# Designing a minibinder for a YbgC/YbaW acyl-CoA thioester hydrolase

An exposed β-strand poses a two-part chemical problem: its backbone needs precisely aligned hydrogen-bond partners, while the side chains around it need a complementary surface. On this YbgC/YbaW-family acyl-CoA thioester hydrolase from Bacteroidales, the neighboring helices and loops mixed aromatic rings with charged groups.

Target sequence: MKELEDVCCVQVRFSEIDSMRRVWHGTYLTYFEDGRESFGRHYPGIGYADMQRAGIYAPVYEVKVRYYAPLFINDKVEIHTHYVYKLGARLDYTYQVYRDSDHTLCAEGSTIQLFIDPQGNLMTELPAYYQAWQQKYLMLDE

Starting 74-residue binder: GDDFYSLDYVRKQSSDFLDFLKKKFKDKNVDISASVENFDDDDPNQVSFSLTINSPDFDSFDELYSFFDEFDFS

This is the structural model for those sequences.
Amino acid sequence: MKELEDVCCVQVRFSEIDSMRRVWHGTYLTYFEDGRESFGRHYPGIGYADMQRAGIYAPVYEVKVRYYAPLFINDKVEIHTHYVYKLGARLDYTYQVYRDSDHTLCAEGSTIQLFIDPQGNLMTELPAYYQAWQQKYLMLDE
Amino acid sequence: GDDFYSLDYVRKQSSDFLDFLKKKFKDKNVDISASVENFDDDDPNQVSFSLTINSPDFDSFDELYSFFDEFDFS
């Protein structure tokens, strides 16, 4: 199975800098979201627009981050997003966040998303758009 | 100096953020929890942050991003 990954870059914004003059630790959650959106553009079919069209969303259930080095104003952020295949109705990603200028690993993390139907119920079956997306990109059937 | 995240600093900031989020989601069916851990006991700068959002409400995460602009973490 080919690994599905995406790389995108964002610019640190002044509003993201905390009182200690570095990127606030919570901002990395928004970098992960940027990574997922870029990933969805790279591998179309499971992005927010697809969810909206189906009325079946996948809100984040869990986010975990480990911090290794700071990001500062004027830094560019390189976000690596990796899809992790798991059985069941879930979307799992891992991330690495680098400072672009010197390639320092600043953070790494993971997210788990679970699917909610239009009535607000947790789904146990794969949404049709996700099943189709898996068939297209994961080569699960020959 | 060039201090990185300390456990105490991240705990304070994460507690304030969790309180802020709970206020924003007060009238919604959302359960939010957070934890901050040191993953190397000998180095206070080895900090991890976890956030769990248990919500049957499908618009909860879409609103979370907008709340980052409102939260005063300075």

All structures here were computed, so every effect on binding is a prediction and none is a measurement. Each candidate carried mutations in the binder and was compared with the template, the best design up to that point.

## The paired strand and its neighboring helices

The first candidate changed valine 10 to aspartate and phenylalanine 49 to tryptophan, and predicted binding was reduced. Val10, in the first helix, had rested against target His25, whereas aspartate only grazed Arg22. On the binder's pairing strand, Trp49 lost target Leu29, and its backbone partner switched from Val65 to Tyr67 as the binder shifted. Either the new charge or the larger ring could have disturbed the fit.

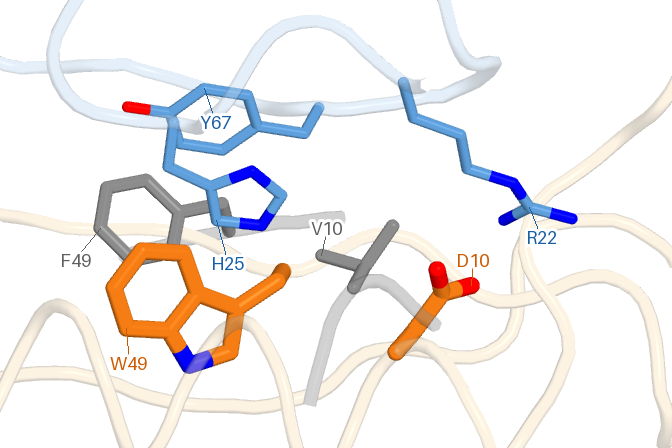
Phenylalanine 49 to tryptophan and valine 10 to aspartate near target Arg22, His25 and Tyr67, with the old binder overlaid on the new pose (old side chains gray, new orange, target blue). Only one of the repeated predictions is pictured each time, with dashes for its possible hydrogen bonds; a bond that most other predictions lack is treated as absent in the text.

Glutamine 13 to glutamate with tyrosine 65 to phenylalanine was predicted to be neutral. Glu13 lay closer against target His25. Without its hydroxyl, the second-helix ring at 65 kept target Glu33 and traded Thr30 for the nonpolar Leu29 and Val60.

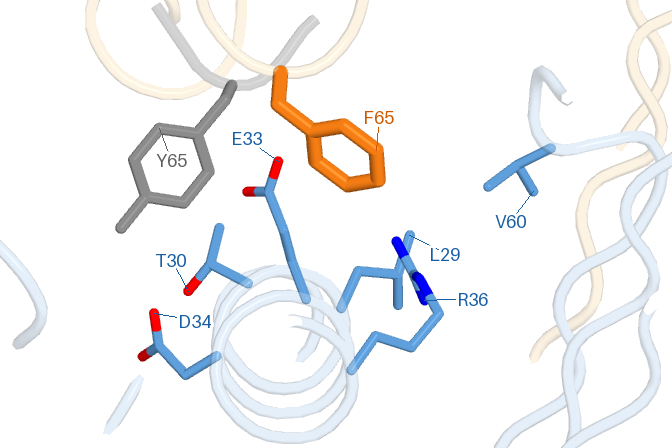
Tyrosine 65 to phenylalanine among target Leu29, Thr30, Glu33 and Val60.

Glutamine 46 to leucine and phenylalanine 68 to valine together improved predicted binding. In the loop before the pairing strand, Leu46 settled against target Tyr68, which glutamine had scarcely reached. The smaller Val68, in the second helix, gave up target Trp24 but retained Leu29 and Thr30. Covering the tyrosine ring with a nonpolar chain may have helped, though neither mutation was tested alone. This candidate became the template.

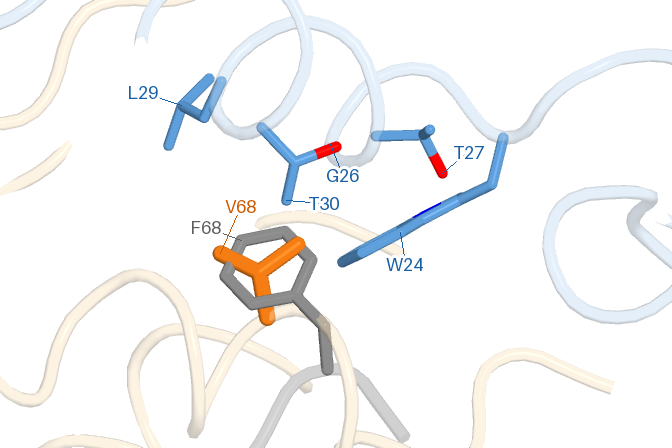
Phenylalanine 68 to valine beside target Trp24, Leu29 and Thr30.

## The N-terminal loop and second helix

Tyrosine 5 to phenylalanine with isoleucine 32 to valine left predicted binding unchanged. Tyr5 had hydrogen-bonded to the target backbone at Val23 and His25. Phenylalanine lost those bonds but reached target Tyr28 and Pro70, perhaps in compensation. Position 32 made no lasting target contact in either form.

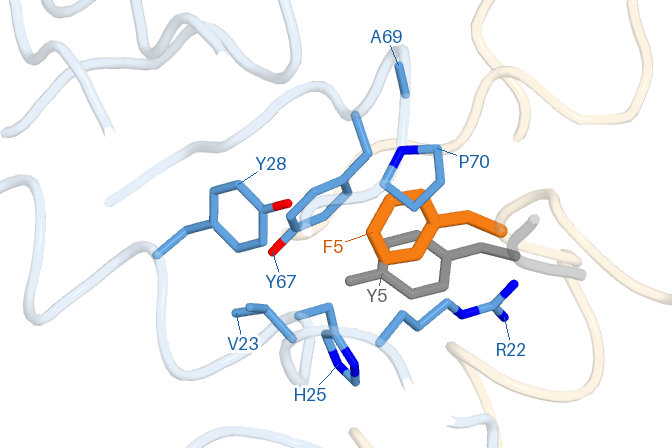
Tyrosine 5 to phenylalanine near target Val23, His25, Tyr28, Tyr67 and Pro70.

The next candidate, phenylalanine 61 to valine with aspartate 62 to glutamine, scored level with the template. Valine still touched target Pro59, suggesting that a large ring was unnecessary there. Gln62 made fuller contact with target Tyr48, to no evident benefit.

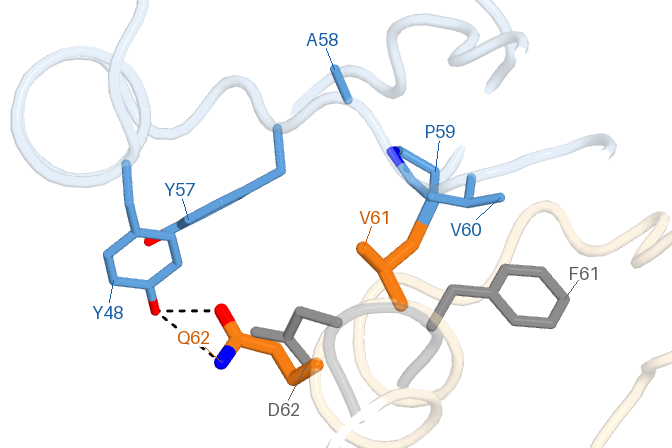
Phenylalanine 61 to valine and aspartate 62 to glutamine near target Tyr48 and Pro59.

Threonine 52 to isoleucine with tyrosine 65 to phenylalanine was also predicted to be neutral. Both β-branched residues at 52 lay against target Tyr61. Phe65 gave up a hydrogen bond to target Arg36 and contact with Thr30 while reaching Val60, apparently an even exchange.

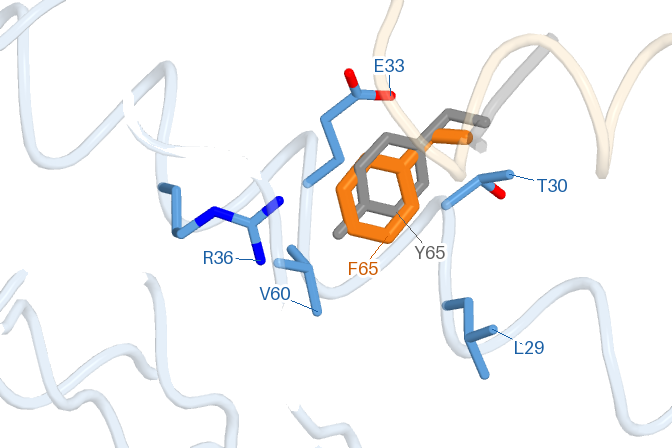
Tyrosine 65 to phenylalanine beside target Leu29, Glu33, Arg36 and Val60.

Combining phenylalanine 4 to tryptophan, serine 14 to methionine and phenylalanine 71 to methionine was expected to reduce affinity sharply. In the template, Phe4 lay along target Tyr67 to Pro70, Ser14 hydrogen-bonded to His25, and Phe71 leaned on Trp24. The candidate could not be placed reliably, so the cause remained unresolved.

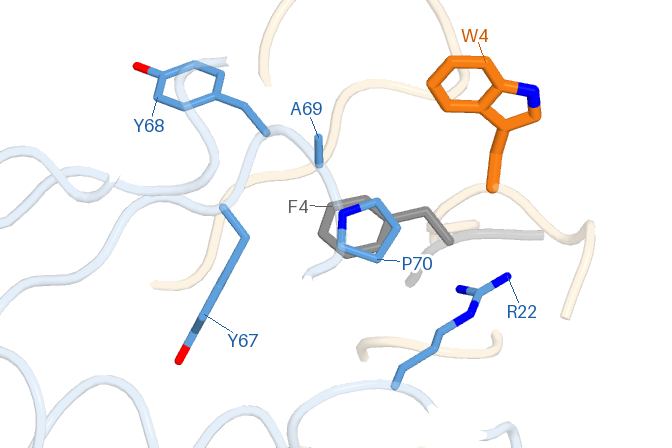
Phenylalanine 4 to tryptophan near target Arg22, Tyr67, Tyr68 and Pro70.

## The middle of the strand and the C-terminal tail

Leucine 51 to arginine with phenylalanine 73 to tyrosine scored far below the template. Leu51 had met target Val63 through both backbone and side chain, and Phe73 had covered target Glu16 to Asp18 and Trp24. No dependable pose emerged, although putting a charge beside a nonpolar valine was a plausible liability.

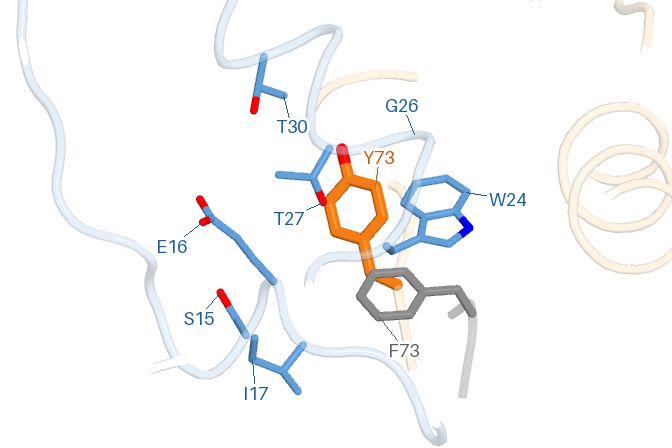
Phenylalanine 73 to tyrosine, overlaid on the earlier pose, near target Glu16, Ile17 and Trp24.

Predicted binding was reduced by aspartate 3 to glutamate with leucine 51 to glycine. Both positions kept their backbone hydrogen bonds, to target Arg22 and Val63 respectively. Glycine, however, had no side chain to cover Val63, and binder Phe49 turned toward that residue, leaving target His25 and Leu29. Removing leucine may thus have loosened the surrounding packing.

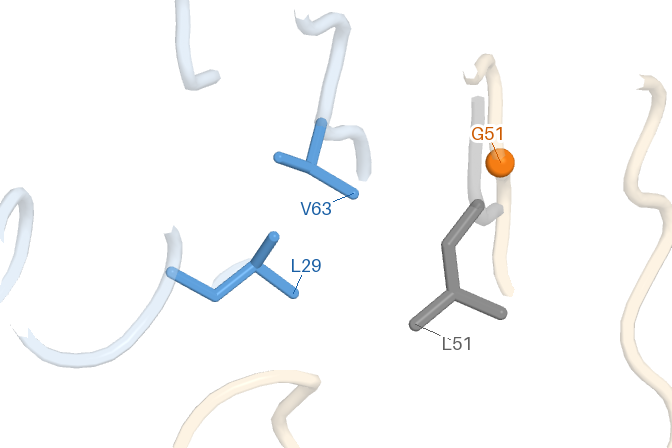
Leucine 51 to glycine near target Leu29 and Val63.

Proline 56 to asparagine with phenylalanine 73 to proline was predicted to be beneficial. Asn56, like proline before it, only brushed target Gly120, but nearby binder Phe58 gained target Asp117 and Pro118. Pro73 kept target Asp18 and Trp24 while releasing Glu16 and Ile17, and binder Gln13 formed a hydrogen bond to target His25. The benefit may have been indirect, through altered loop geometry. Both mutations entered the template.

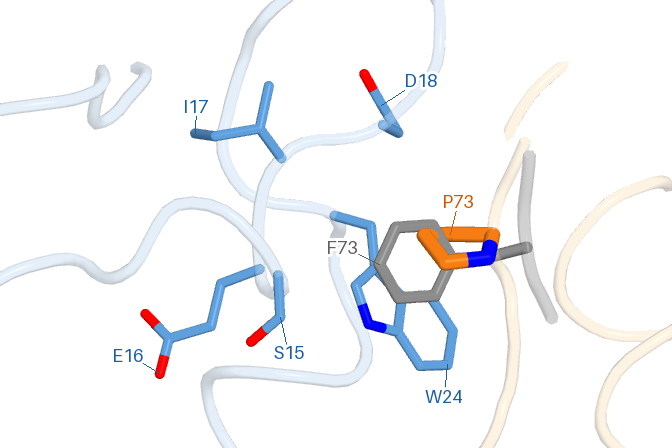
Phenylalanine 73 to proline beside target Ile17, Asp18 and Trp24.

## The first helix and the far end of the strand

Serine 14 to alanine with phenylalanine 58 to leucine scored below the template. Alanine lacked the hydroxyl that had bonded to target His25. Leu58 retained target Tyr57 and Ile116 but no longer reached Asp117 or Pro118. Either loss could have contributed.

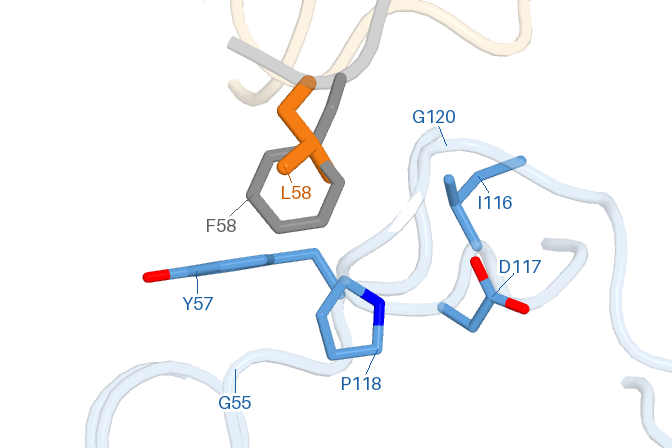
Phenylalanine 58 to leucine near target Tyr57, Ile116, Asp117 and Pro118.

Tyrosine 9 to leucine with phenylalanine 71 to methionine was predicted to be strongly deleterious. Tyr9 had hydrogen-bonded to target Asp18 and rested on Met20; leucine lost the bond and merely skimmed Met20 and Arg22. Met71 left target Trp24, and the binder shifted. One or both rings probably helped hold it in place.

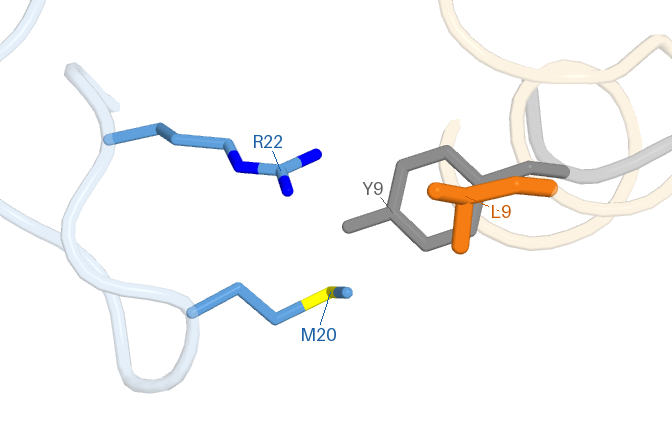
Tyrosine 9 to leucine near target Met20 and Arg22, with the old binder overlaid on the new pose.

With isoleucine 53 to leucine and aspartate 69 to threonine, predicted binding was unchanged. Leu53 preserved the backbone pairing with target Tyr61, and position 69 remained at the fringe of target Thr30. Binder Phe58 lost target Asp117 and Pro118, suggesting that those contacts were dispensable.

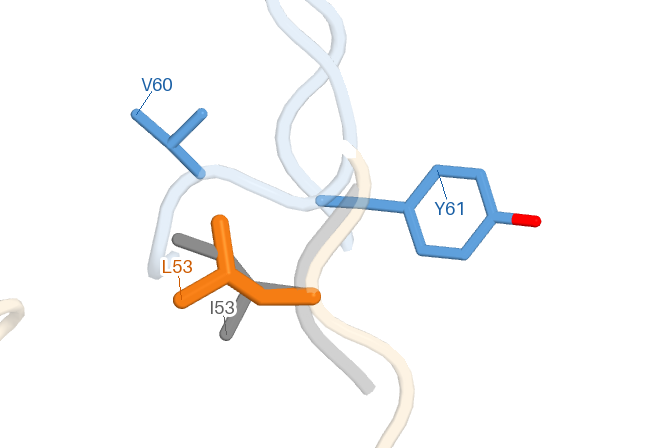
Isoleucine 53 to leucine beside target Val60 and Tyr61.

## The strand register and its flanks

Tyrosine 5 to serine, valine 47 to leucine and leucine 51 to tyrosine greatly reduced predicted binding. Ser5 lost the tyrosine's hold on target Arg22, His25 and Tyr67. The strand also slipped: Leu47 no longer paired with target Tyr67, and Tyr51 paired with Val65 instead of Val63. Losing one ring and inserting another elsewhere may have favored this displaced arrangement.

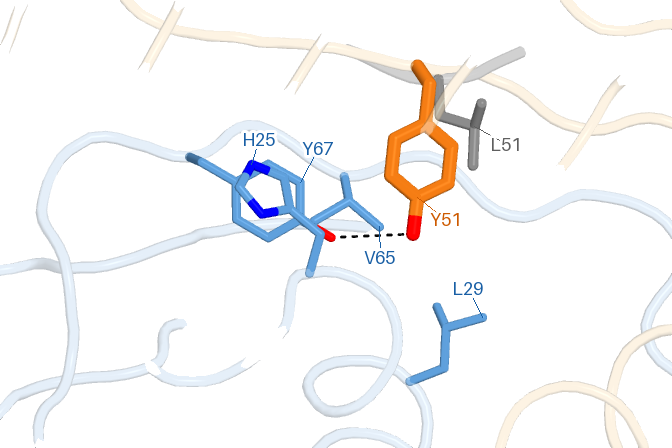
Leucine 51 to tyrosine near target Val65 and Tyr67, with the old binder overlaid on the new pose.

Serine 48 to proline, phenylalanine 49 to methionine and phenylalanine 71 to leucine gave a candidate that scored far below the template. The original residues had touched target Arg66, the His25/Leu29/Tyr67 patch and Trp24, respectively. No trustworthy complex was obtained. Proline lacks a backbone NH and may have distorted the strand, but two aromatic rings disappeared as well.

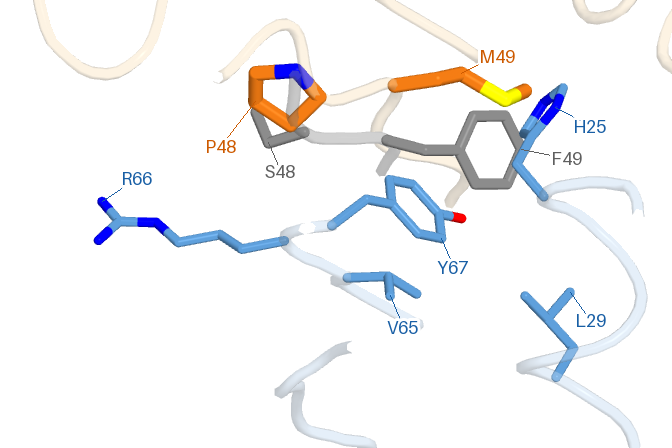
Phenylalanine 49 to methionine and serine 48 to proline, overlaid on the earlier pose, near target His25, Leu29, Arg66 and Tyr67.

Phenylalanine 4 to arginine, phenylalanine 61 to serine and tyrosine 65 to phenylalanine were together expected to enhance affinity. Arg4 kept only target Tyr68, while binder Asp3 gained target Phe72. Ser61 stayed against target Pro59 and added a hydrogen bond to the Val60 backbone. Phe65 lost target Thr30 and the Arg36 bond but retained Leu29, Glu33 and Val60. The new hydrogen bond may have helped, even though binder Asp62 now sat near the like-charged target Glu33. All three mutations were carried forward.

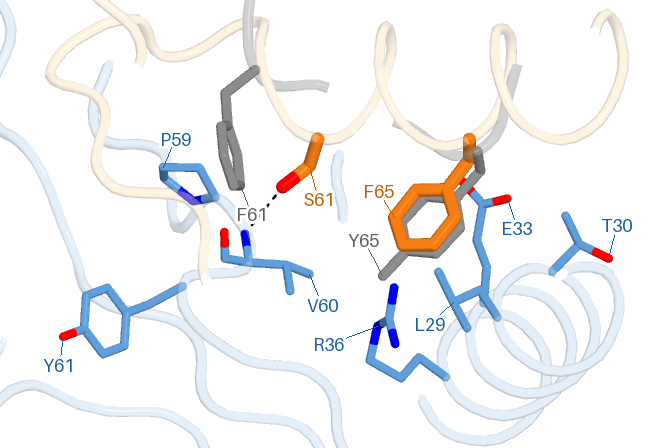
Tyrosine 65 to phenylalanine and phenylalanine 61 to serine near target Leu29, Glu33, Pro59 and Val60.

Changing arginine 4 to phenylalanine and phenylalanine 65 to tyrosine was predicted to be deleterious. Phe4 regained its broad contact with target Tyr67 to Pro70, while Tyr65 exchanged target Leu29 and Val60 for Thr30. Since Ser61 remained, it evidently could not account for the preceding gain alone. Arg4, Phe65 or both mattered in this setting, although Phe65 had appeared in neutral candidates earlier.

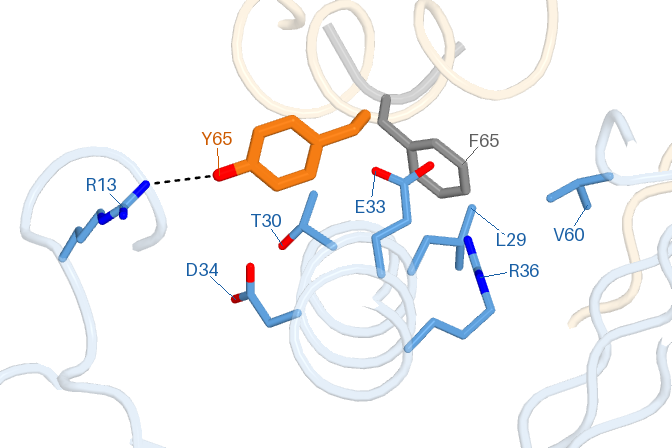
Phenylalanine 65 to tyrosine among target Leu29, Thr30, Glu33 and Val60.

Isoleucine 53 to tryptophan, asparagine 56 to threonine and phenylalanine 58 to tryptophan reduced predicted binding. Trp53 still paired with target Tyr61, but Thr56 drew back from Gly120 and Trp58 moved from Tyr57 to Pro59 and Ile116. Binder Ser61 lost both target Pro59 and its Val60 bond, perhaps crowded out by the added bulk.

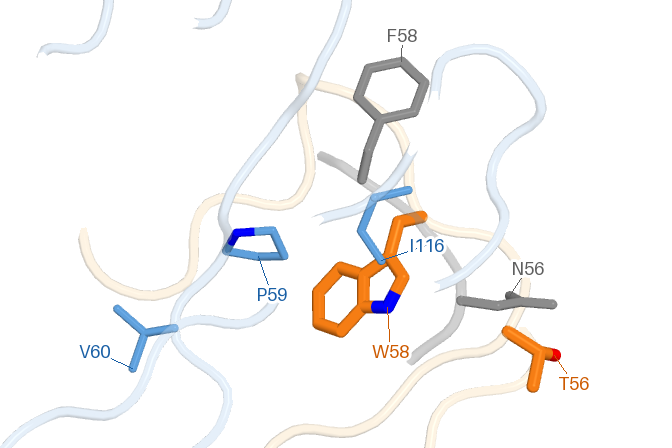
Phenylalanine 58 to tryptophan and asparagine 56 to threonine near target Pro59, Val60 and Ile116, with the old binder overlaid on the new pose.

## The complete interface

The best design carried Arg4, Leu46, Asn56, Ser61, Phe65, Val68 and Pro73. It scored far above the starting binder, and its interface was modeled with confidence.

Final sequence: GDDRYSLDYVRKQSSDFLDFLKKKFKDKNVDISASVENFDDDDPNLVSFSLTINSNDFDSSDELFSFVDEFDPS

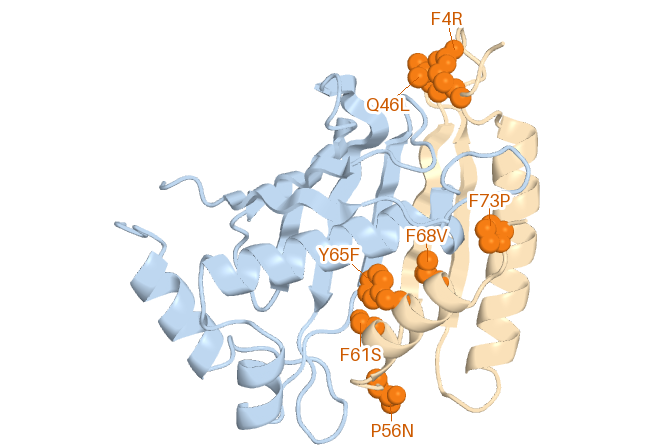
The final complex, with the target pale blue, the binder pale orange and the side chains that differ from the start as orange spheres.

The predictions favored a strand held in register, with binder Val47, Phe49, Leu51 and Ile53 paired to target Tyr67, Val65, Val63 and Tyr61. Around it, they favored an aromatic ring at binder position 5, Tyr9 bonding to target Asp18, Ser14 bonding to His25, Phe58 against Tyr57 and Phe71 against Trp24. Because mutations came in groups, these individual preferences remained inferences.

Elsewhere, the preferred binder combined nonpolar Leu46 and Arg4 on target Tyr68, Phe65 over Leu29 and Val60, and compact residues at 61, 68 and 73. The models argued against proline within the strand, replacing Leu51 with charged, tiny or aromatic residues, crowding the strand or its adjoining loop with tryptophan, and removing the ring at 71.